# Fitting a nanobody to ribosomal protein bS20

The surface this nanobody covers is mostly helical, with lysines and arginines surrounding nonpolar and aromatic side chains. It belongs to the target, bacterial small ribosomal subunit protein bS20. All structures and binding effects here are computed estimates, untested by experiment.

Target sequence: MPNLKSAERRMRKAEKRRRRNRHYKSTMKTFIKKVKNATTREEAEAALKKVYSILDKLVVKGIIHKNRAASYKSKLAQFVNSLPSSSTSQS

Starting nanobody: EVQLVESGGGLVQPGGSLTLSCAASGFTDDIFNAAWYRQAPGKKRELVAFIILEDFTLYMKSVKGRFTISRDNAKNSVYLQMNSLRAEDTAVYYCAAEDDDDDDEYWGQGTLVTVSS

Predicted structure:
């Protein structure tokens, strides 16, 4: 049986990985939401540290490649760096 | 085999609107993460907006409230709705997207947006 059975295996493998990733995504979503909703850099940086820890853990477990983790870190860091500092900007 | 193709760029007046599209082909799974970047002449490529974890959107401060990133998984496409355009939004806009099945990030060739009166 040609390509159809191979496609079925790939689909089952992708679904299993998606469910596993869904668990880790839920934990990351919690802290990324805190980064998104933060109004100061200090608040966002605290949440970002948790996201970095989760990403490093995912890389060690082989769930995501270090390049994907670096992409997340870079994007989120750029966002955080655009926020005003509450202790600096407001004083 | 895997391709991202941006479209929708063009010349628009300040205050105008434009919708960029990014069509993905050859992906094995849905688009997992996607982003729009832009590069103005003589500037470093900068992040504009992104979707991560399938459905979280974030916007850089310079475009928040004016731009909206969205995704249509049925078409494996990503969109950037740009409103209230300003001259400083002039740039080549690039789509980047990640397949959920692997860790590769794919890039388009870019589409030029010129905001000029």
């Amino acid at each position: 049986m040609p390509n159809l059975k191979s496609a079925e295996r790939r689909m089952r493998k992708a679904e299993k990985r998606r469910r596993r990733n869904r668990h880790y995504k839920s934990t990351m979503k919690t802290f990324i939401k805190k980064v998104k909703n933060a109004t100061t850099r200090e608040e966002a940086e605290a949440a970002l540290k948790k996201v970095y820890s989760i990403l490093d853990k995912l890389v060690v477990k082989g769930i995501i490649h270090k390049n994907r983790a670096a992409s997340y870190k870079s994007k989120l860091a750029q966002f955080v760096n655009s926020l005003p500092s509450s202790s600096t900007s407001q004083s | 085999e895997v391709q991202l193709v941006e479209s929708g760029g063009g010349l628009v007046q300040p205050g105008g609107s434009l919708t960029l599209s990014c069509a993905a082909s050859g992906f094995t799974d849905d688009i997992f993460n996607a982003a729009w970047y832009r590069q103005a002449p003589g500037k470093k490529r900068e992040l504009v907006a992104f979707i991560i974890l399938e459905d979280f959107t974030l916007y850089m401060k310079s475009v928040k409230g004016r731009f909206t990133i969205s995704r249509d998984n049925a078409k494996n496409s990503v969109y950037l709705q740009m409103n209230s355009l300003r001259a400083e939004d002039t740039a080549v806009y690039y789509c980047a997207a990640e397949d959920d099945d692997d860790d590769d990030e794919y890039w388009g060739q870019g589409t030029l947006v010129t905001v000029s009166s």

Numbering is sequential along each chain, without an antibody scheme. Substitutions are in the binder, whose recognition loops are CDR1, CDR2 and CDR3. Each design is built from and compared with the incumbent, the best design so far.

## Design 1: p.Leu58Phe

Problem: In CDR2, Leu58 rests against target Lys36 and Phe79. Does p.Leu58Phe sacrifice binding strength?

Solution: No, predicted strength improves, and this becomes the incumbent. The binder shifts, with Phe58 meeting target Gln78 and Phe79, and Phe56 gaining target Leu76 and Phe79. The broader ring probably suits this largely nonpolar patch.

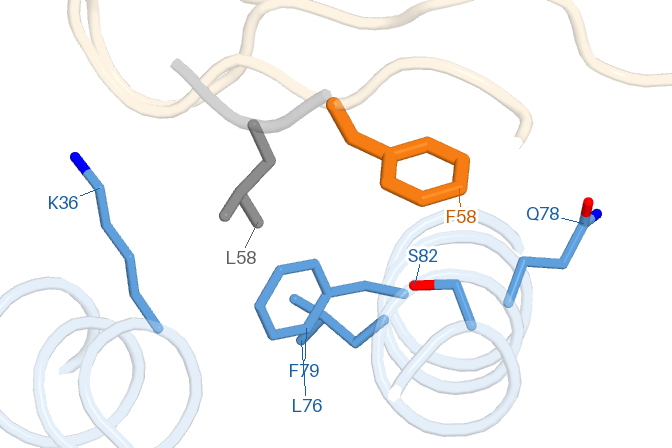
p.Leu58Phe, with the old side chain gray, the new one orange, and target residues including Lys36, Gln78 and Phe79 blue. Each close-up shows one of several predicted models, with close polar atoms joined by dashes; the text follows the consensus of the predictions, so the two can differ.

## Design 2: p.Phe50Tyr, p.Phe56Gly, p.Asp103Asn

Problem: In CDR2, Phe50 touches target Lys75, while Phe56 covers target Ile32, Lys36, Leu76 and Phe79. In CDR3, Asp103 contacts target Ile64, His65 and Arg68. What is the call on p.Phe50Tyr, p.Phe56Gly and p.Asp103Asn together: keep, cut or indifferent?

Solution: Cut; predicted binding is far worse. In a shifted pose, Tyr50 retains target Lys75, Gly56 only grazes target Ile32, and Asn103 loses the salt bridge to target Arg68. Removing a whole side chain at 56 may contribute, but the effects cannot be separated.

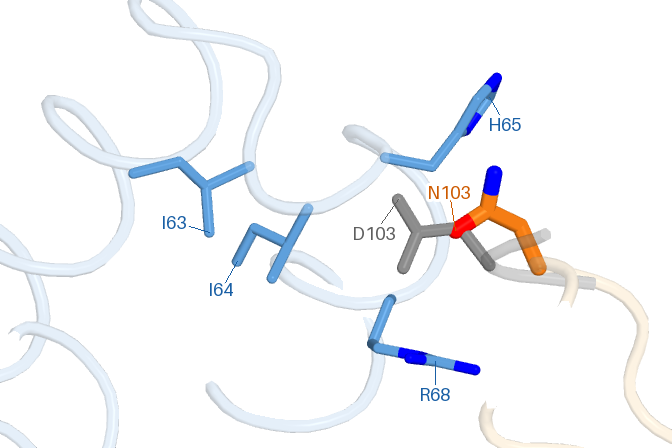
p.Asp103Asn beside target Ile64, His65 and Arg68.

## Design 3: p.Phe32Glu, p.Asn33Lys, p.Glu105Gln

Problem: In CDR1, Phe32 skims target Arg68 and Tyr72, and Asn33 hydrogen-bonds to that tyrosine. In CDR3, Glu105 brushes target Ser71 and Lys75. Do p.Phe32Glu, p.Asn33Lys and p.Glu105Gln leave affinity intact?

Solution: No, predicted affinity drops sharply. The binder cannot be placed reliably, so contacts offer no explanation.

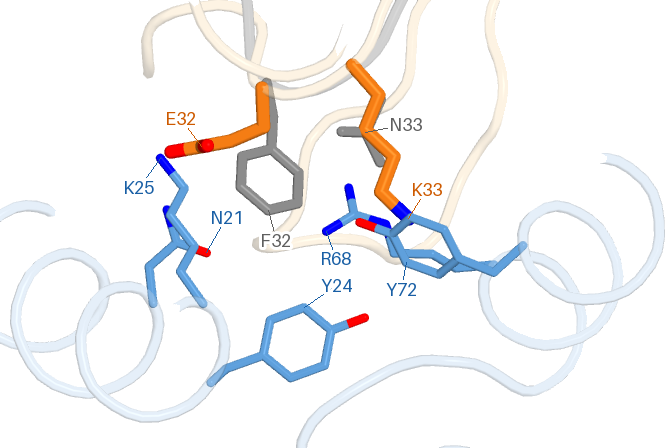
p.Phe32Glu and p.Asn33Lys laid onto the incumbent's pose, near target Lys25, Arg68 and Tyr72.

## Design 4: p.Phe32Trp, p.Phe58Asp, p.Asp100Leu

Problem: Binder Phe32 and CDR3's Asp100 lightly touch target Arg68, while Phe58 lies against target Gln78 and Phe79. Can I order a design with p.Phe32Trp, p.Phe58Asp and p.Asp100Leu without worrying about losing binding?

Solution: No, binding is expected to fall steeply. The pose is too uncertain to read. A charge at 58 could suit the nonpolar patch poorly, though either accompanying substitution may matter.

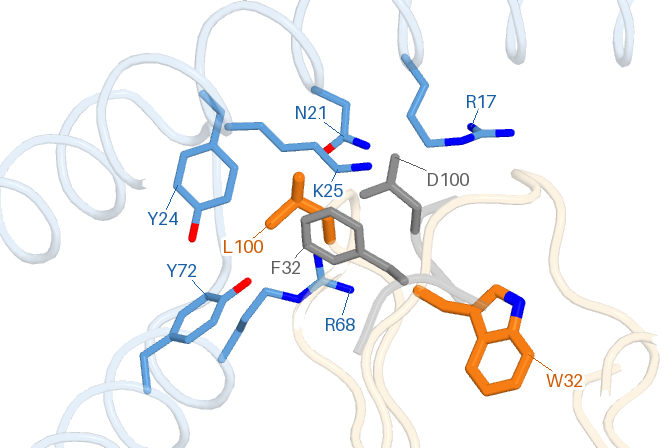
p.Asp100Leu and p.Phe32Trp laid onto the incumbent's pose, near target Lys25, Arg68 and Tyr72.

## Design 5: p.Phe56Ile

Problem: Binder Phe56 spans target Ile32, Lys36, Leu76 and Phe79. What does p.Phe56Ile do to binding?

Solution: It enhances predicted binding and is carried forward. Ile56 settles against target Lys29 and Ile32. As the pose adjusts, Phe50 reaches target Leu76 and Phe79, and Ile52 reaches target Ile32. The smaller side chain may let its neighbors seat better.

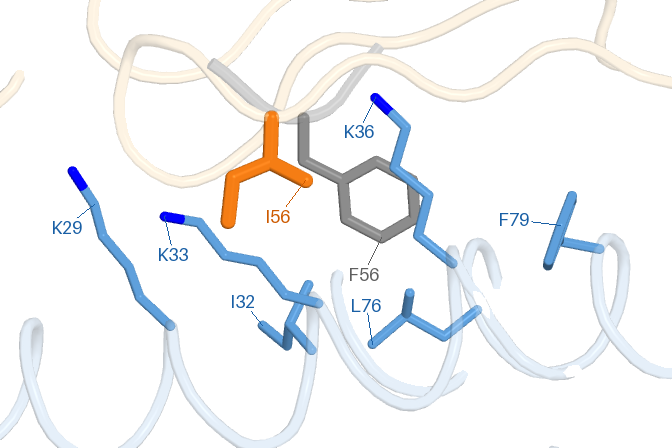
p.Phe56Ile among target Lys29, Ile32, Leu76 and Phe79.

## Design 6: p.Asp100Glu, p.Asp103Asn, p.Asp104Pro

Problem: In CDR3, the Asp100 backbone hydrogen-bonds to target Arg68, Asp103 touches target His65, and Asp104 has no consistent partner. Is there any binding benefit from p.Asp100Glu, p.Asp103Asn and p.Asp104Pro?

Solution: Yes, a predicted benefit, and all three enter the incumbent. The backbones of both Glu100 and Asn103 bond to target Arg68. Pro104 makes no lasting contact but might stiffen the loop in a useful shape. No single substitution can take the credit.

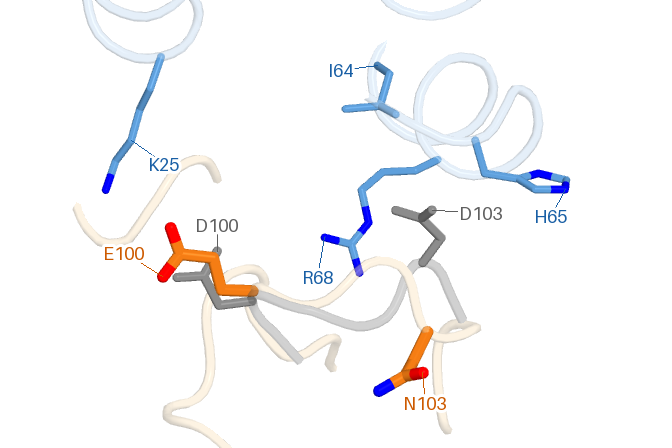
p.Asp100Glu and p.Asp103Asn near target His65 and Arg68.

## Design 7: p.Phe50Leu

Problem: Binder Phe50 now lies across target Lys75, Leu76 and Phe79. Does p.Phe50Leu sacrifice binding strength?

Solution: Yes, modeled strength falls. Of those target residues, Leu50 keeps only Lys75, and binder Ile52 also loses target Leu76. Leucine apparently lacks the ring's reach.

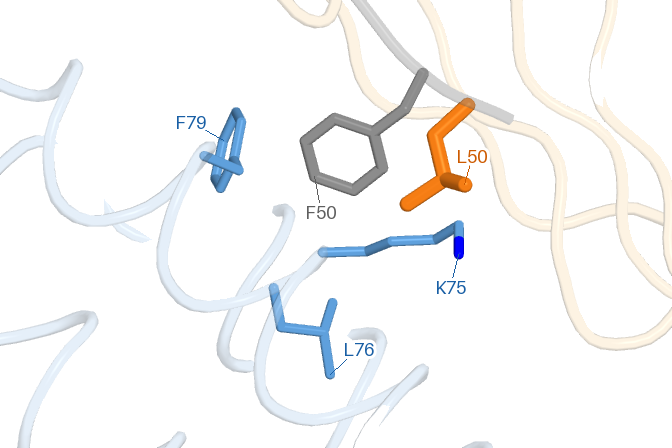
p.Phe50Leu facing target Lys75, Leu76 and Phe79.

## Design 8: p.Ile56Asp

Problem: Binder Ile56 contacts target Lys29, Ile32 and Lys33. What is the call on p.Ile56Asp: keep, cut or indifferent?

Solution: Indifferent; predicted binding is roughly flat, so Ile56 stays. Asp56 forms a salt bridge with target Lys29 and still touches target Ile32, while Thr57 loses a hydrogen bond to target Lys36. The new charge pairing plausibly offsets the losses.

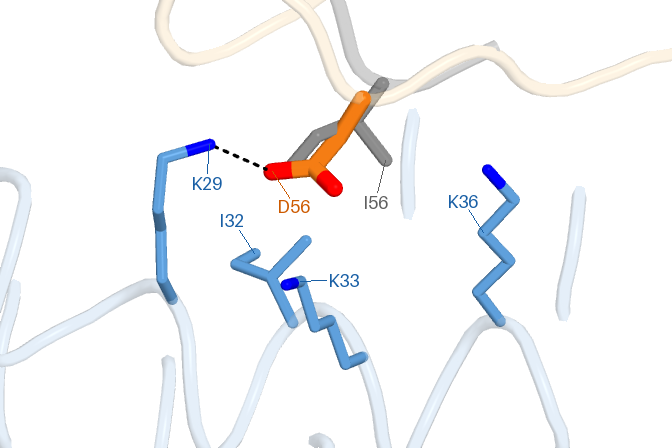
p.Ile56Asp beside target Lys29, Ile32 and Lys33.

## Design 9: p.Ala35Gly, p.Phe50Tyr, p.Tyr59Thr

Problem: CDR1's Ala35 grazes target Lys75, CDR2's Tyr59 grazes target Phe79, and Phe50 contacts both of these plus target Leu76. Do p.Ala35Gly, p.Phe50Tyr and p.Tyr59Thr leave affinity intact?

Solution: No, computed affinity drops. Tyr50 hydrogen-bonds to the backbone of target Lys75 but gives up target Leu76 and Phe79. Gly35 has no regular contact, and Thr59 remains marginal. Lost nonpolar contact is a possible cause, although this design cannot isolate it.

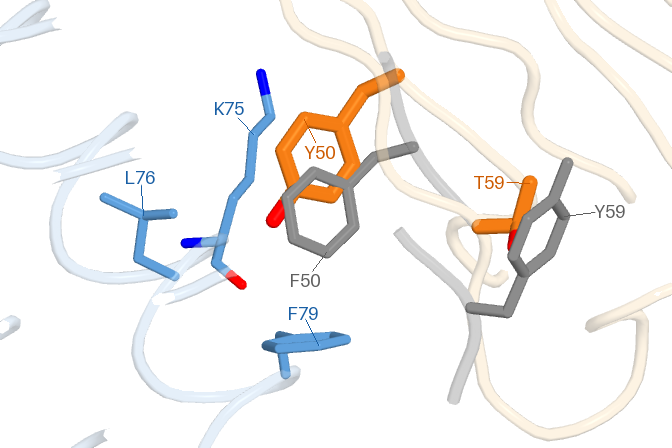
p.Phe50Tyr and p.Tyr59Thr with target Lys75, Leu76 and Phe79.

## Design 10: p.Leu53Arg, p.Ile56Leu, p.Glu105Lys

Problem: In CDR2, Leu53 covers target Met28, Lys29 and Ile32, and Ile56 meets target Lys29, Ile32 and Lys33. Binder Glu105 forms a salt bridge with target Lys75. Can I order p.Leu53Arg, p.Ile56Leu and p.Glu105Lys together without risking binding?

Solution: No, a large loss is predicted. Arg53 finds no stable partner, Leu56 loses target Lys29, and Lys105 sits near the like charge of target Lys75. Repulsion and lost packing may both contribute, in unknown shares.

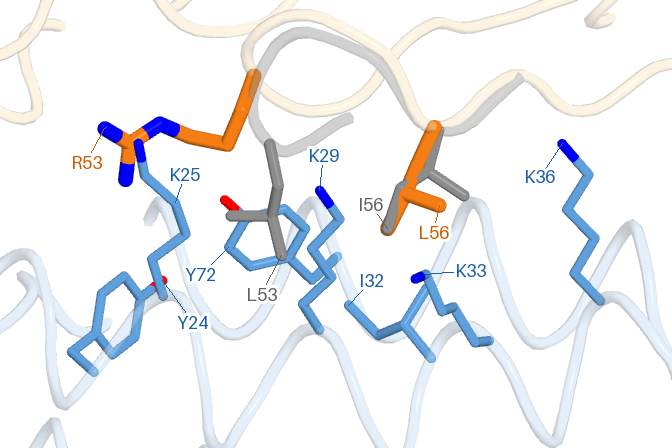
p.Ile56Leu and p.Leu53Arg near target Lys29, Ile32 and Lys33.

## Design 11: p.Phe58Tyr

Problem: Binder Phe58 now nestles among target Ile32, Val35, Lys36, Leu76 and Phe79. What does p.Phe58Tyr do to binding?

Solution: It severely impairs predicted binding. Tyr58 hydrogen-bonds to the backbone of target Ile32 but loses packing against that residue and target Val35. Binder Glu54 also loses its salt bridge to target Lys25. The pocket seems too snug and nonpolar for a hydroxyl.

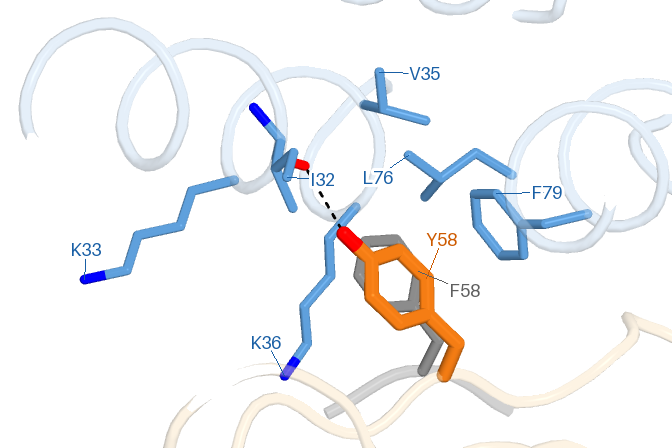
p.Phe58Tyr among target Ile32, Val35, Leu76 and Phe79.

## Design 12: p.Ile52Trp

Problem: In CDR2, Ile52 touches target Ile32, Tyr72 and Leu76. Is there any binding benefit from p.Ile52Trp?

Solution: None; it is a major predicted liability. Trp52 keeps those partners and adds target Lys75, but Phe50 loses target Phe79, Leu53 loses target Ile32, and Glu54 loses its bridge to target Lys25. The bulky ring probably gains contact at its neighbors' expense.

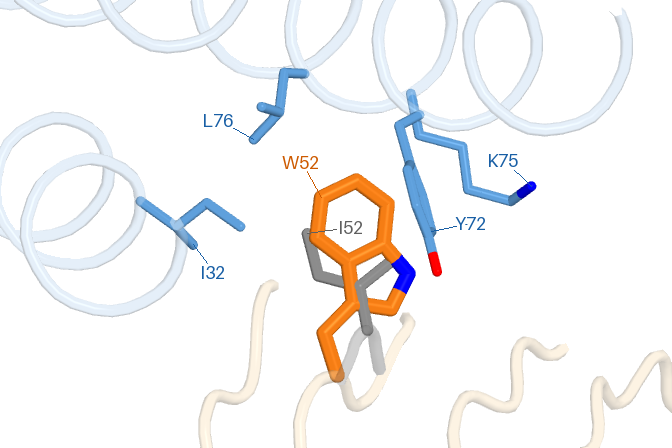
p.Ile52Trp with target Ile32, Tyr72, Lys75 and Leu76.

## Design 13: p.Asp102Asn

Problem: In CDR3, Asp102 touches target Ile64 and His65, bonds to the latter's backbone, and forms a salt bridge with target Arg68. Does p.Asp102Asn sacrifice binding strength?

Solution: No, predicted strength is about the same, and the incumbent stands. Asn102 keeps only its packing against target His65. A new salt bridge from binder Glu100 to target Lys25 may compensate.

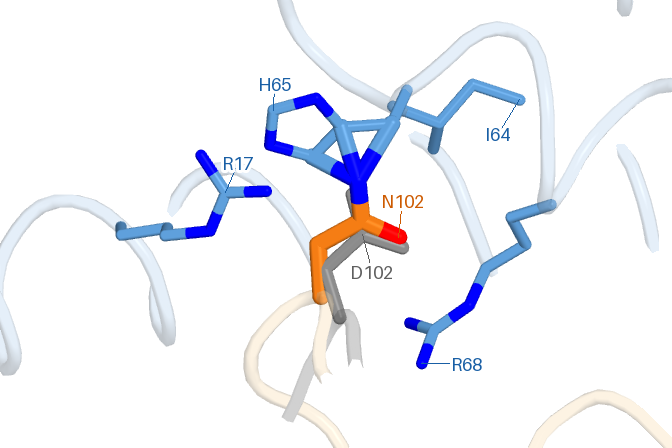
p.Asp102Asn beside target Ile64, His65 and Arg68.

## Design 14: p.Asn33Gln

Problem: Binder Asn33 leans on target Tyr72 and hydrogen-bonds to it. What is the call on p.Asn33Gln: keep, cut or indifferent?

Solution: Cut; modeled binding worsens. Gln33 touches target Tyr72 and Lys75, but its hydrogen bond moves to target Ser71. Binder Phe32 and Glu54 lose their interactions with target Lys25. The extra methylene likely carries the amide past its best position.

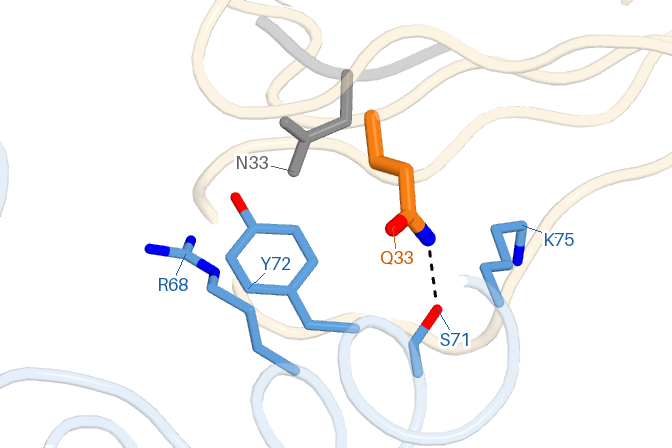
p.Asn33Gln near target Ser71, Tyr72 and Lys75.

## Design 15: p.Phe50Tyr

Problem: Binder Phe50 contacts target Lys75, Leu76 and Phe79. Can I order p.Phe50Tyr alone without worrying about losing binding?

Solution: No, binding is expected to drop. As in design 9, Tyr50 bonds to the backbone of target Lys75 and loses the other two partners. The hydrogen bond seems a poor trade for nonpolar contact, which could also account for design 9.

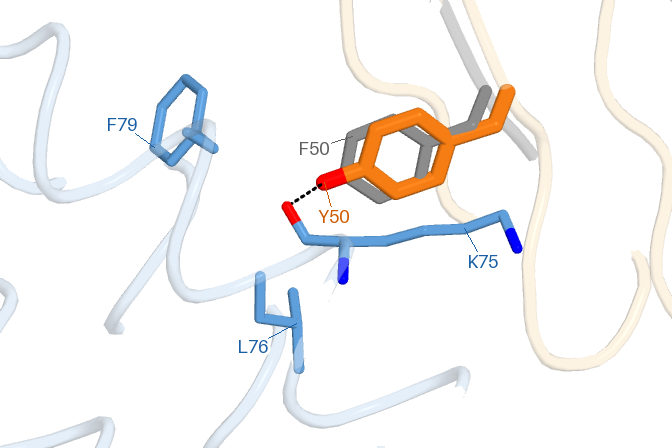
p.Phe50Tyr facing target Lys75, Leu76 and Phe79.

## Design 16: p.Ala35Val, p.Tyr59Ser, p.Glu98Val

Problem: Binder Ala35 and Tyr59 skim target Lys75 and Phe79, respectively, while CDR3's Glu98 forms a salt bridge with target Arg68. What do p.Ala35Val, p.Tyr59Ser and p.Glu98Val do to binding?

Solution: They impair predicted binding. Val35 presses against target Lys75 and Ser59 stays peripheral, while Val98 hardly reaches target Arg68. The missing salt bridge is a plausible cause, though it is not tested alone.

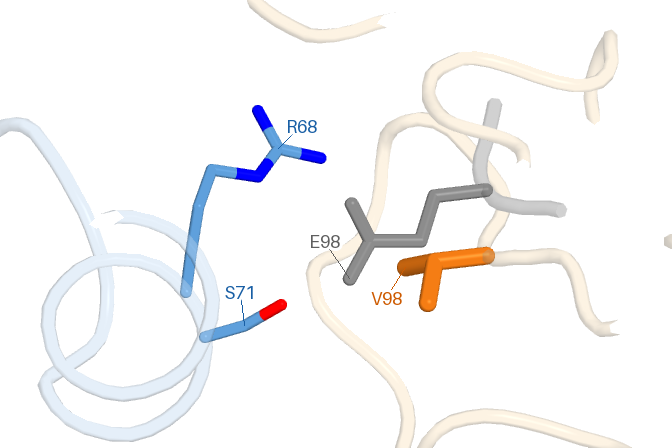
p.Glu98Val beside target Arg68 and Ser71.

## What this target wants

Design 6 is the best overall, with far better predicted binding than the start and a confidently modeled interface. It carries p.Phe56Ile, p.Leu58Phe, p.Asp100Glu, p.Asp103Asn and p.Asp104Pro.

Final nanobody: EVQLVESGGGLVQPGGSLTLSCAASGFTDDIFNAAWYRQAPGKKRELVAFIILEDITFYMKSVKGRFTISRDNAKNSVYLQMNSLRAEDTAVYYCAAEDEDDNPEYWGQGTLVTVSS

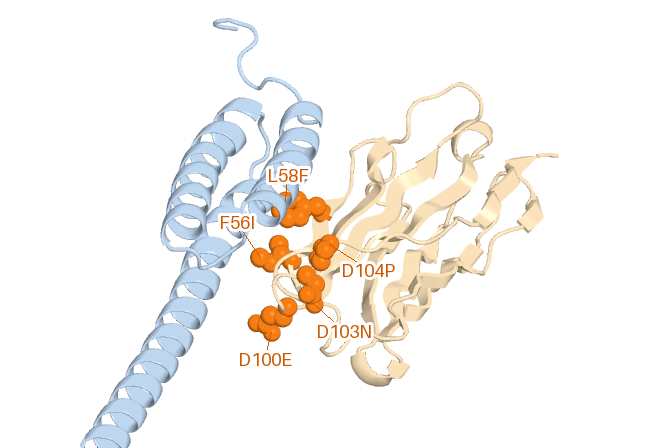
The final complex, with the target pale blue, the binder pale orange, and side chains that differ from the start as orange spheres.

The predictions favor a closely fitted, nonpolar CDR2 core over target Ile32, Leu76 and Phe79: phenylalanine at binder positions 50 and 58 and isoleucine at 52, with Leu53 alongside. Position 56 prefers isoleucine to phenylalanine and accepts aspartate about equally well.

Around that core, they favor the short amide of binder Asn33 against target Tyr72, and acidic side chains facing the target's Lys25, Lys29, Arg68 and Lys75. CDR3 holds target Arg68 through backbone hydrogen bonds and salt bridges, although the charge at binder position 102 appears dispensable.

The predictions argue against tyrosine at binder positions 50 or 58, leucine at 50, tryptophan at 52 and glutamine at 33. Combined substitutions suggest, less firmly, avoiding added positive charge or the loss of binder Glu98. Here a new hydrogen bond or extra contact is unlikely to help if it disturbs the surrounding fit.